# Minibinder variants against Micromonospora flavin reductase

The target was flavin reductase from Micromonospora.

Target sequence: MPRPHPGSTHVYSRPAWRCRTCGAPWPCQPAKLRLLGEYKKDRLALSMYLGTLLDVAVSEVPADSGENLLERFVSWARPPRRPRY

Starting minibinder sequence: SEEAKEAAELALFEYYLAGAQSLVNQIKASRIKADKGSAAAKRRVRRLKMEIRMLILKSYLMIKAIN

Structure prediction before any mutation:
């Protein structure tokens, strides 16, 4: 039986790179939020993990798309700028 | 200071993104030929993927050096 809360994982599938929980292109928004929370003290570690996924995805996502894989997989994890006041 | 560490972390992230973008673009171009069976293009894709891995590691080590 599937778990009653499948959204708590939101992990990618291969080679399609869709979320196994919601079906959206991975990373879906819930996956991004989970990863940002898990890595809130170590954005470098998050960036390295996402880079390893990018390495795999560049060989599996169709080559003829106009999609920017760096933006899809990594850029959203950019560390925030400090608040300005 | 905390502000200096945040600025250095952001700068290193941007350094990684700029380098990685060029490599991903080159991989995309080579994959068209590699998917059609070109052995030379397949070797180029493997080499470019190794460069991405090395860029990730270099960025990681640079950030760890500022901590």
């Amino acid at each position: 039986m599937p778990r009653p809360h499948p959204g708590s994982t939101h992990v990618y599938s291969r080679p399609a790179w869709r979320c196994r929980t919601c079906g959206a292109p991975w990373p879906c928004q819930p996956a991004k939020l989970r990863l940002l929370g898990e890595y809130k003290k170590d954005r470098l570690a998050l960036s390295m993990y996402l880079g390893t996924l990018l390495d795999v995805a560049v060989s599996e996502v169709p080559a003829d798309s106009g999609e920017n894989l760096l933006e899809r997989f990594v850029s959203w994890a950019r560390p925030p700028r400090r608040p300005r006041y | 200071s905390e502000e200096a560490k945040e600025a250095a972390e952001l700068a290193l992230f941007e350094y990684y993104l700029a380098g990685a973008q060029s490599l991903v673009n080159q991989i995309k171009a080579s994959r068209i030929k590699a998917d059609k069976g070109s052995a030379a293009a397949k070797r180029r894709v493997r080499r470019l993927k190794m460069e991405i891995r090395m860029l990730i590691l270099k960025s990681y080590l640079m950030i760890k050096a500022i901590n």

All structures and binding outcomes described here were predicted by computation, and none was measured in an experiment.

## 1. Variant R31T

R31T, in the binder's first helix, was predicted to destabilize the complex greatly relative to its parent, the starting design. Arginine had hydrogen-bonded to the backbone of target V58 and V61 and rested against target S59 and A63. Threonine kept only the contact with A63, probably because it was too short to reach those backbone groups. The parent retained R31.

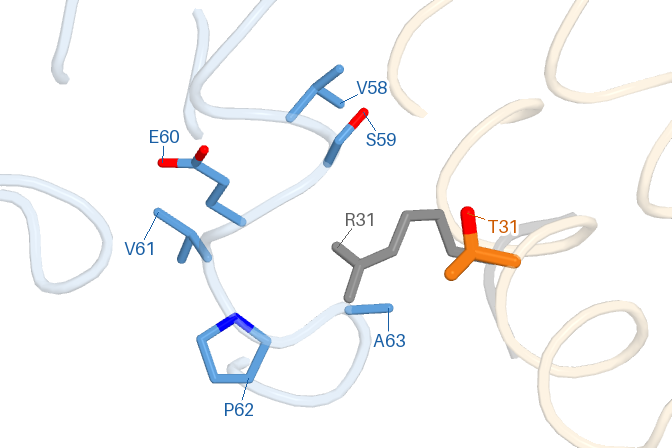
R31T beside target V58, S59, V61 and A63, with the old side chain in gray, the new one in orange and target residues in blue. The close-ups each come from a single predicted structure, whose polar contacts are dashed; the text goes by what most predictions agree on, which may be fewer bonds.

## 2. Variant L17I

The first-helix substitution L17I was predicted to stabilize the complex, and this variant became the parent. Leucine and isoleucine both lay against target L70 and V74. Elsewhere, binder F13 gained a contact with target S75, while binder K49 lost one with target V58. Isoleucine branches closer to the backbone and may have fitted this hydrophobic patch better, although its unchanged partners left the reason uncertain.

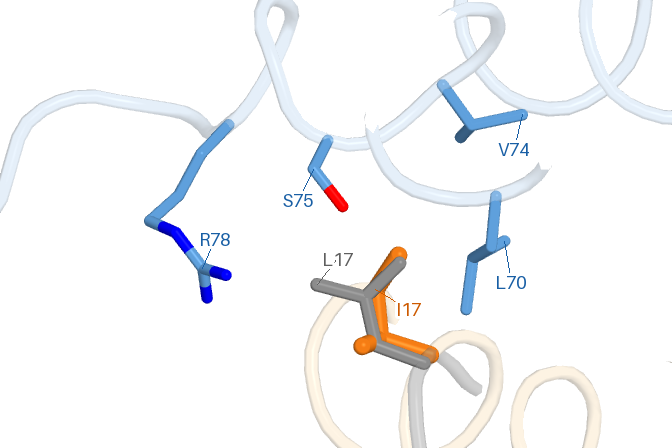
L17I with target L70, V74, S75 and R78.

## 3. Variant E14D

Shortening an acidic side chain in the first helix with E14D was predicted to destabilize the complex. Aspartate preserved the salt bridge to target R78, but other contacts shifted. Binder Y16, V24 and I56 lost contact with target M48, L54 and T52, respectively, while the gains included a hydrogen bond from binder Q21 to target N68. Holding the bridge with a shorter side chain may have required a less favorable geometry. E14 was kept.

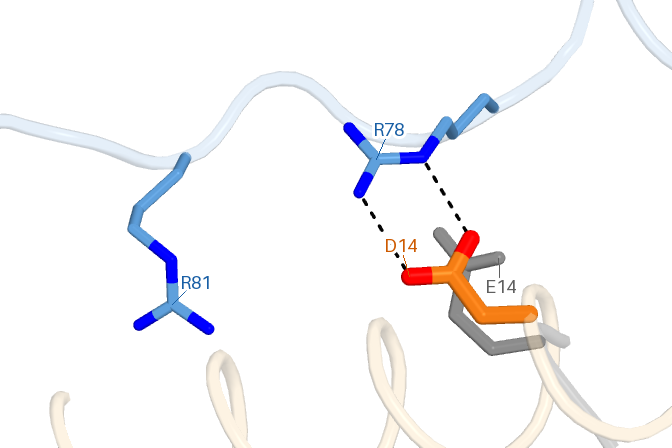
E14D near target R78 and R81.

## 4. Variant Q21I

Predicted stability was about the same with Q21I in the first helix. Isoleucine touched target L70, as glutamine had, but binder F13, I17 and V24 lost their respective contacts with target A77, V74 and L54. Those losses may have offset any benefit from a more hydrophobic neighbor for L70. The substitution was not carried forward.

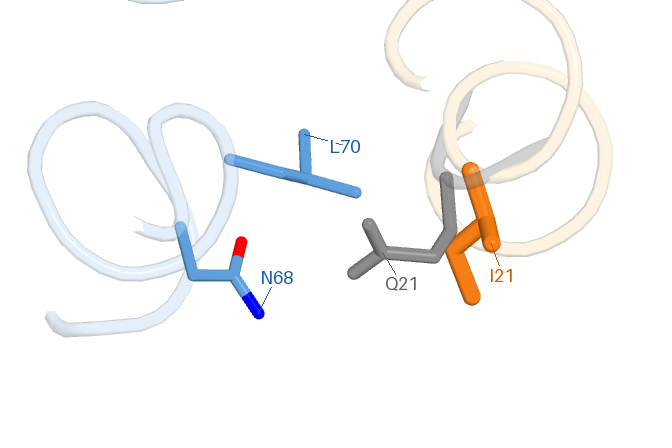
Q21I alongside target N68 and L70.

## 5. Variant I63S

Near the end of the second helix, I63S was predicted to stabilize the complex and was carried into the new parent. Isoleucine had contacted target L44 and M48, whereas serine reached only L44. Binder Y16 also lost its contact with target V74. These losses did not explain the improvement, but they suggested that a bulky hydrophobic side chain was dispensable here.

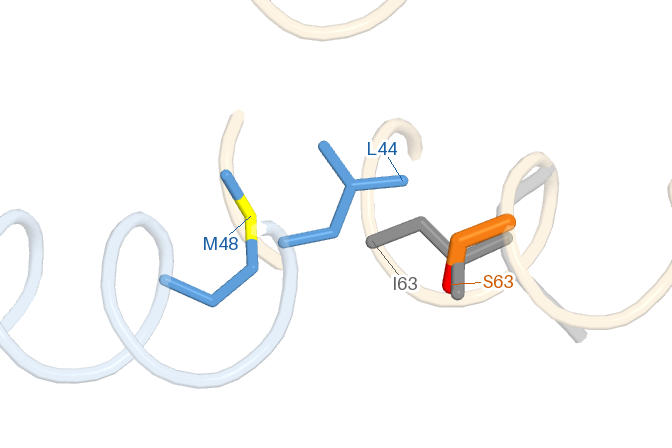
I63S with target L44 and M48.

## 6. Variant S63P

A further substitution at that position, S63P, was predicted to destabilize the complex. Proline only grazed target L44, which serine had contacted, and binder V24 lost target L54, although some contacts formed elsewhere. Proline lacks the backbone amide hydrogen used in helical hydrogen bonding, so it may have disturbed the end of the second helix. Serine stayed in the parent.

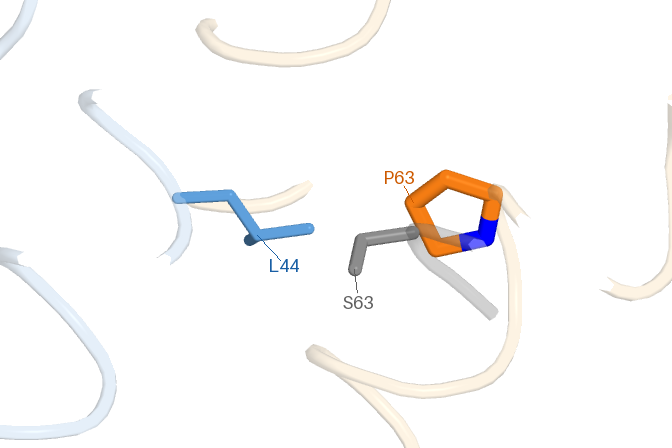
S63P next to target L44.

## 7. Variant E14D

E14D, now made in the parent carrying S63, was again predicted to destabilize the complex and was set aside. The salt bridge to target R78 persisted, and binder L10 gained a contact with target P79. The contact losses of variant 3 did not recur, so they could not account for both results. A more consistent inference was that glutamate's extra length suited the pairing with R78.

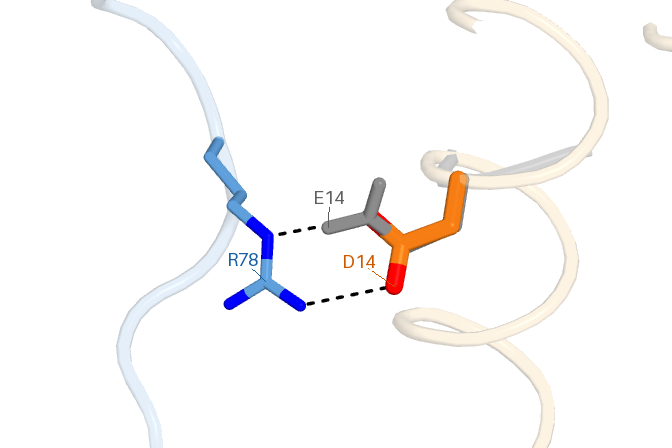
E14D and target R78.

## 8. Variant Y60W

Enlarging an aromatic residue in the second helix with Y60W left predicted stability essentially unchanged. Tyrosine had only brushed target M48, while tryptophan settled against it, and binder Y16 regained target V74. Aromatic rings often pair well with methionine, but the fuller contact brought no evident advantage. The parent kept Y60.

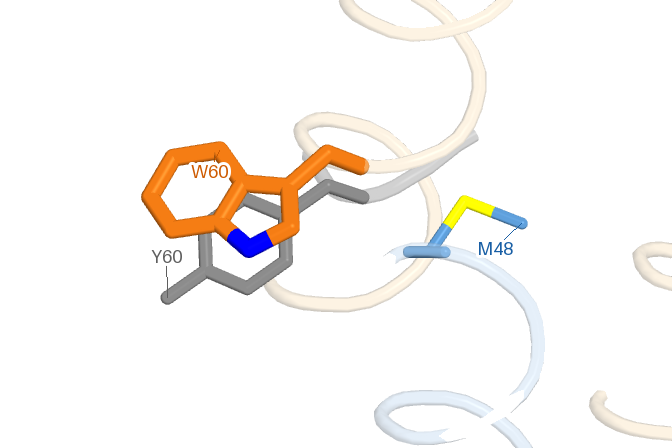
Y60W beside target M48.

## 9. Variant R31A

R31A was predicted to destabilize the complex, so this first-helix position remained arginine. Alanine lost the hydrogen bonds to the backbone of target V58 and V61, lost contact with S59 and scarcely reached A63. Binder K49 also lost its backbone hydrogen bond and packing with target D55. Together with R31T, this pointed to a need for a long hydrogen-bond donor where the target's helix gave way to a loop.

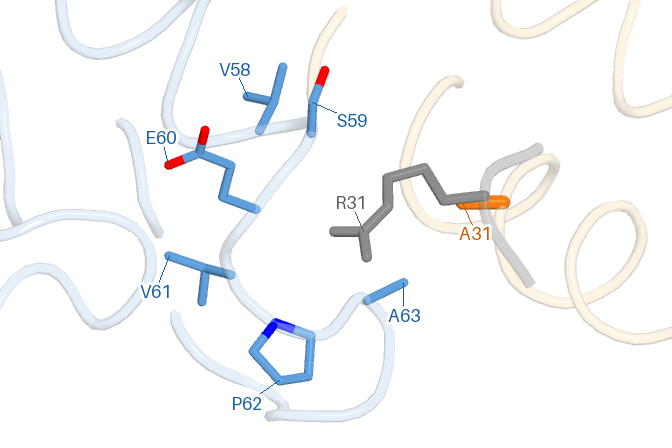
R31A with the target segment from V58 to A63.

## 10. Variant F13H

The first-helix substitution F13H was predicted neither to stabilize nor to destabilize the complex appreciably. Phenylalanine had nestled among target S47, S75, A77, R78 and P79. Histidine retained R78 and P79, gave up S75 and A77, touched target V74 and hydrogen-bonded to S47. The smaller, polar ring appeared to trade some packing for a hydrogen bond at little net cost. F13 was retained.

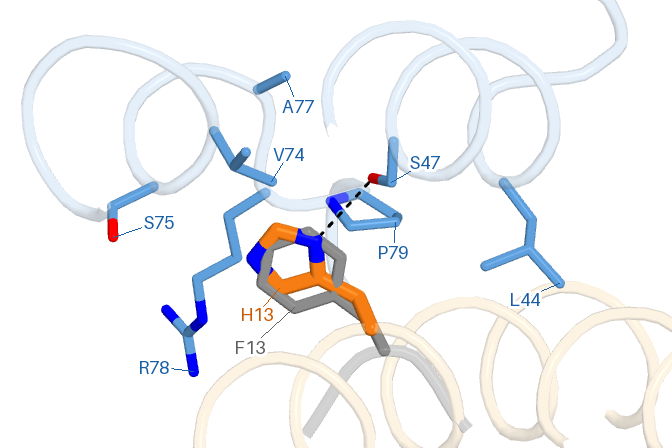
F13H among target S47, V74, S75, A77, R78 and P79.

## 11. Variant K49Q

K49Q, in the second helix, made little difference to predicted stability and was not adopted. Like lysine, glutamine hydrogen-bonded to target S59 and to the backbone of target D55, although it no longer packed against D55. Hydrogen bonding therefore seemed more relevant here than a positive charge.

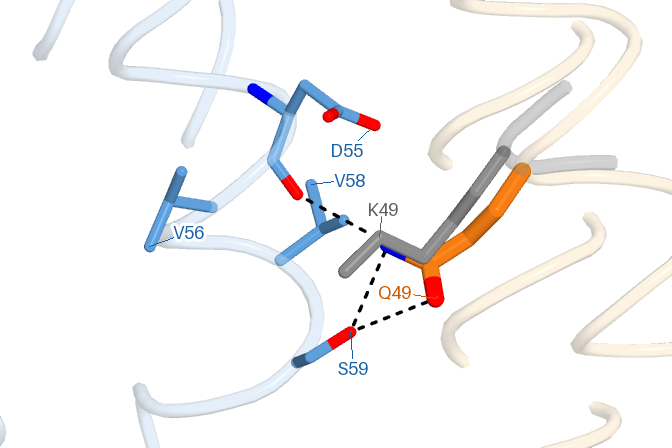
K49Q near target D55, V56, V58 and S59.

## 12. Variant K28Q

With K28Q in the first helix, the complex was predicted to be about as stable as before. Both side chains hydrogen-bonded to the backbone of target E67, in a loop. Glutamine also touched target L69, and binder I32 gained a contact with target A63. A neutral donor apparently served as well as a charged one, and the parent kept K28.

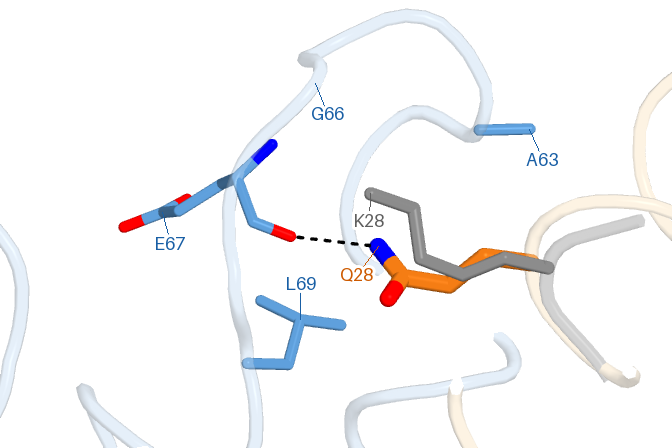
K28Q with target A63, G66, E67 and L69.

## 13. Variant Y16D

Y16D, in the middle of the first helix, was predicted to destabilize the complex severely. Tyrosine had leaned against target M48, whereas aspartate made no lasting contact with the target. A new contact between binder K49 and target V58 did not compensate. Besides removing the ring, the substitution put a charge near a largely nonpolar surface, where shedding water was probably costly. Y16 was kept.

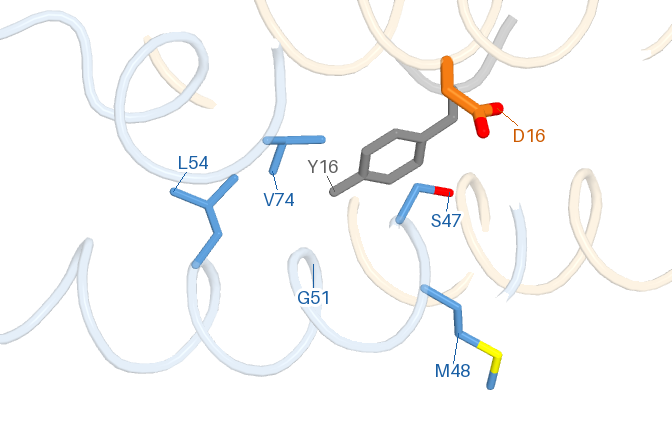
Y16D with target S47, M48, G51, L54 and V74.

## 14. Variant A20L

One turn farther along the first helix, A20L was predicted to stabilize the complex, making this variant the parent. Alanine had touched only target L70, while leucine reached both L70 and V74. Binder Y16 also gained packing against target S47 and a hydrogen bond to its backbone. The larger nonpolar side chain probably filled spare room on the hydrophobic patch shared with binder I17.

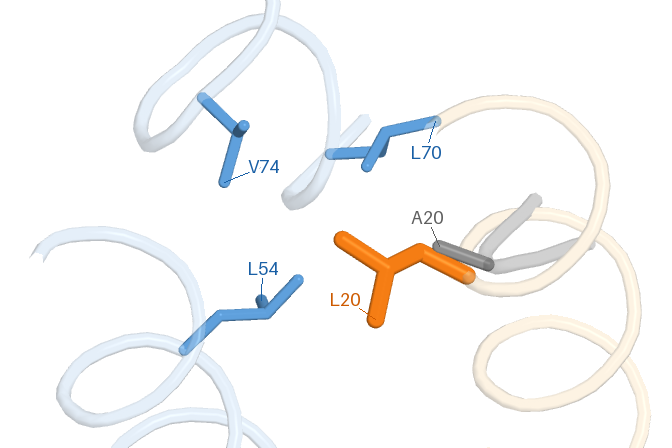
A20L beside target L54, L70 and V74.

## 15. Variant L61F

No appreciable change in stability was predicted for L61F in the second helix. Neither leucine nor phenylalanine engaged the target consistently, which likely explained the tolerance. Binder L10 and I56 gained contacts with target P79 and M48, respectively, without evident benefit. The parent was unchanged.

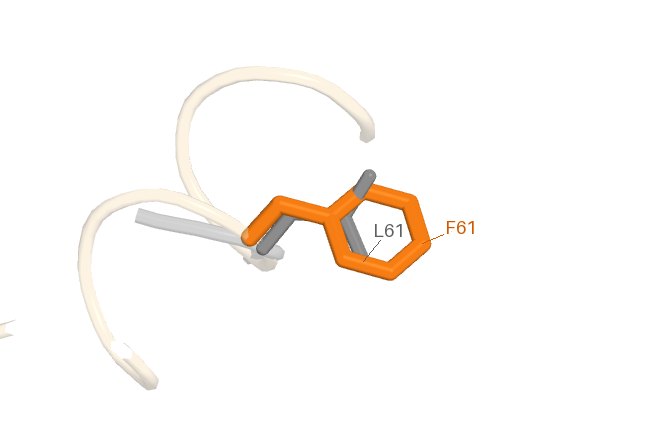
L61F, with no target residue near enough to be drawn.

## 16. Variant L20E

Introducing an acid into the first helix with L20E was predicted to destabilize the complex strongly. Glutamate still touched target L70 but exchanged target V74 for L54, and binder F13 lost target S75. The carboxylate thus lay among hydrophobic residues without a salt bridge, which probably outweighed the packing that remained. L20 stayed in the parent.

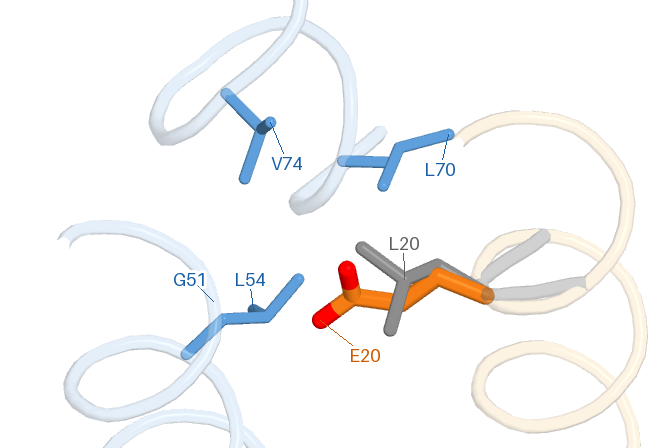
L20E among target G51, L54, L70 and V74.

## 17. Variant S63I

Restoring the original second-helix residue with S63I left predicted stability about level with the parent's. Serine had only skimmed target L44 and M48 in this parent, and isoleucine engaged both. Binder L10 gained target P79, while binder F13 exchanged target S75 for L44. The advantage of serine in variant 5 was no longer apparent with L20 present, so it may have depended on the surrounding sequence. S63 was retained.

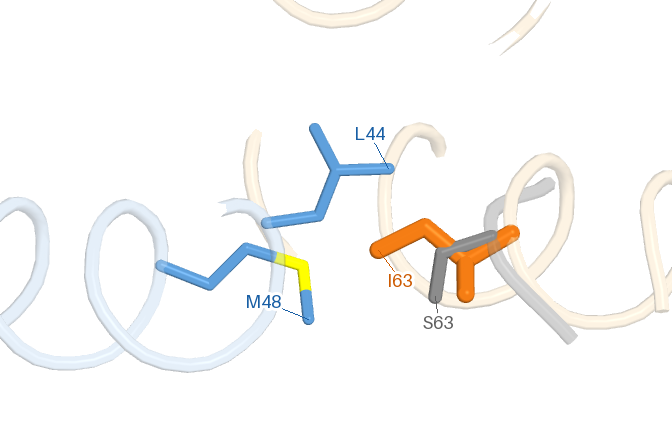
S63I alongside target L44 and M48.

## 18. Variant Y16I

The first-helix substitution Y16I was predicted to leave stability much as it was, and it was not carried forward. Tyrosine had hydrogen-bonded to the backbone of target S47 and rested against S47 and M48. Isoleucine made only glancing contacts with target L44, S47 and M48, and binder L20 lost target V74. Although the parents differed, the contrast with Y16D suggested that introducing aspartate had cost more than losing the ring.

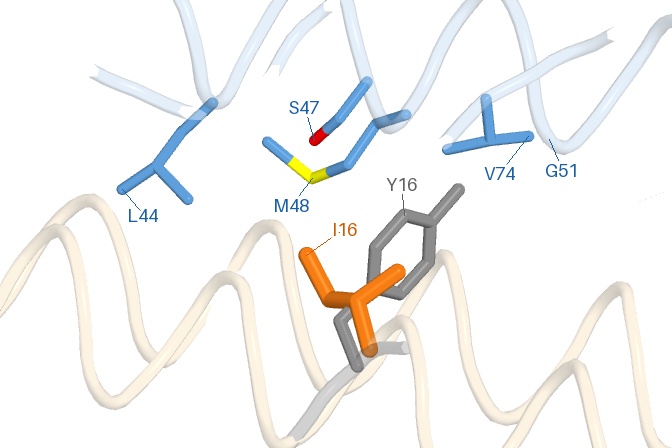
Y16I with target L44, S47, M48, G51 and V74.

## Final design and predicted preferences

The best design was variant 14, which combined L17I, A20L and I63S and was predicted to form a far more stable complex than the starting design.

Final sequence: SEEAKEAAELALFEYYIAGLQSLVNQIKASRIKADKGSAAAKRRVRRLKMEIRMLILKSYLMSKAIN

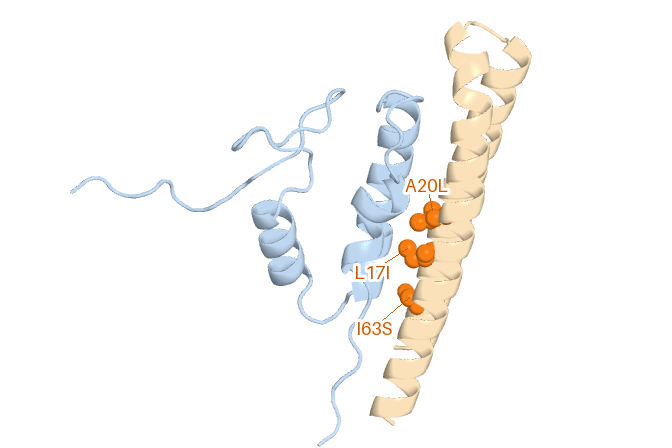
The whole final complex, with the target in pale blue, the binder in pale orange and side chains that differ from the start as orange spheres.

The predictions favored a hydrophobic face on the binder's first helix, with I17 and L20 against target L70 and V74. Binder V24 and I27, which were not varied, extended that face to target V58. Binder position 13 accepted phenylalanine or histidine, and position 16 accepted tyrosine or isoleucine near target M48.

Around this face, the predictions favored polar side chains with enough reach: binder R31 for the backbone of target V58 and V61, and binder E14 for target R78. Lysine and glutamine served comparably as hydrogen-bond donors at binder positions 28 and 49. On the second helix, R53 formed a salt bridge with target D55 but was not varied, and extra bulk at positions 60, 61 and 63 offered no predicted gain.

The substitutions to avoid, according to the predictions, were acidic residues at binder positions 16 and 20, shorter side chains at 14 and 31, and proline at 63.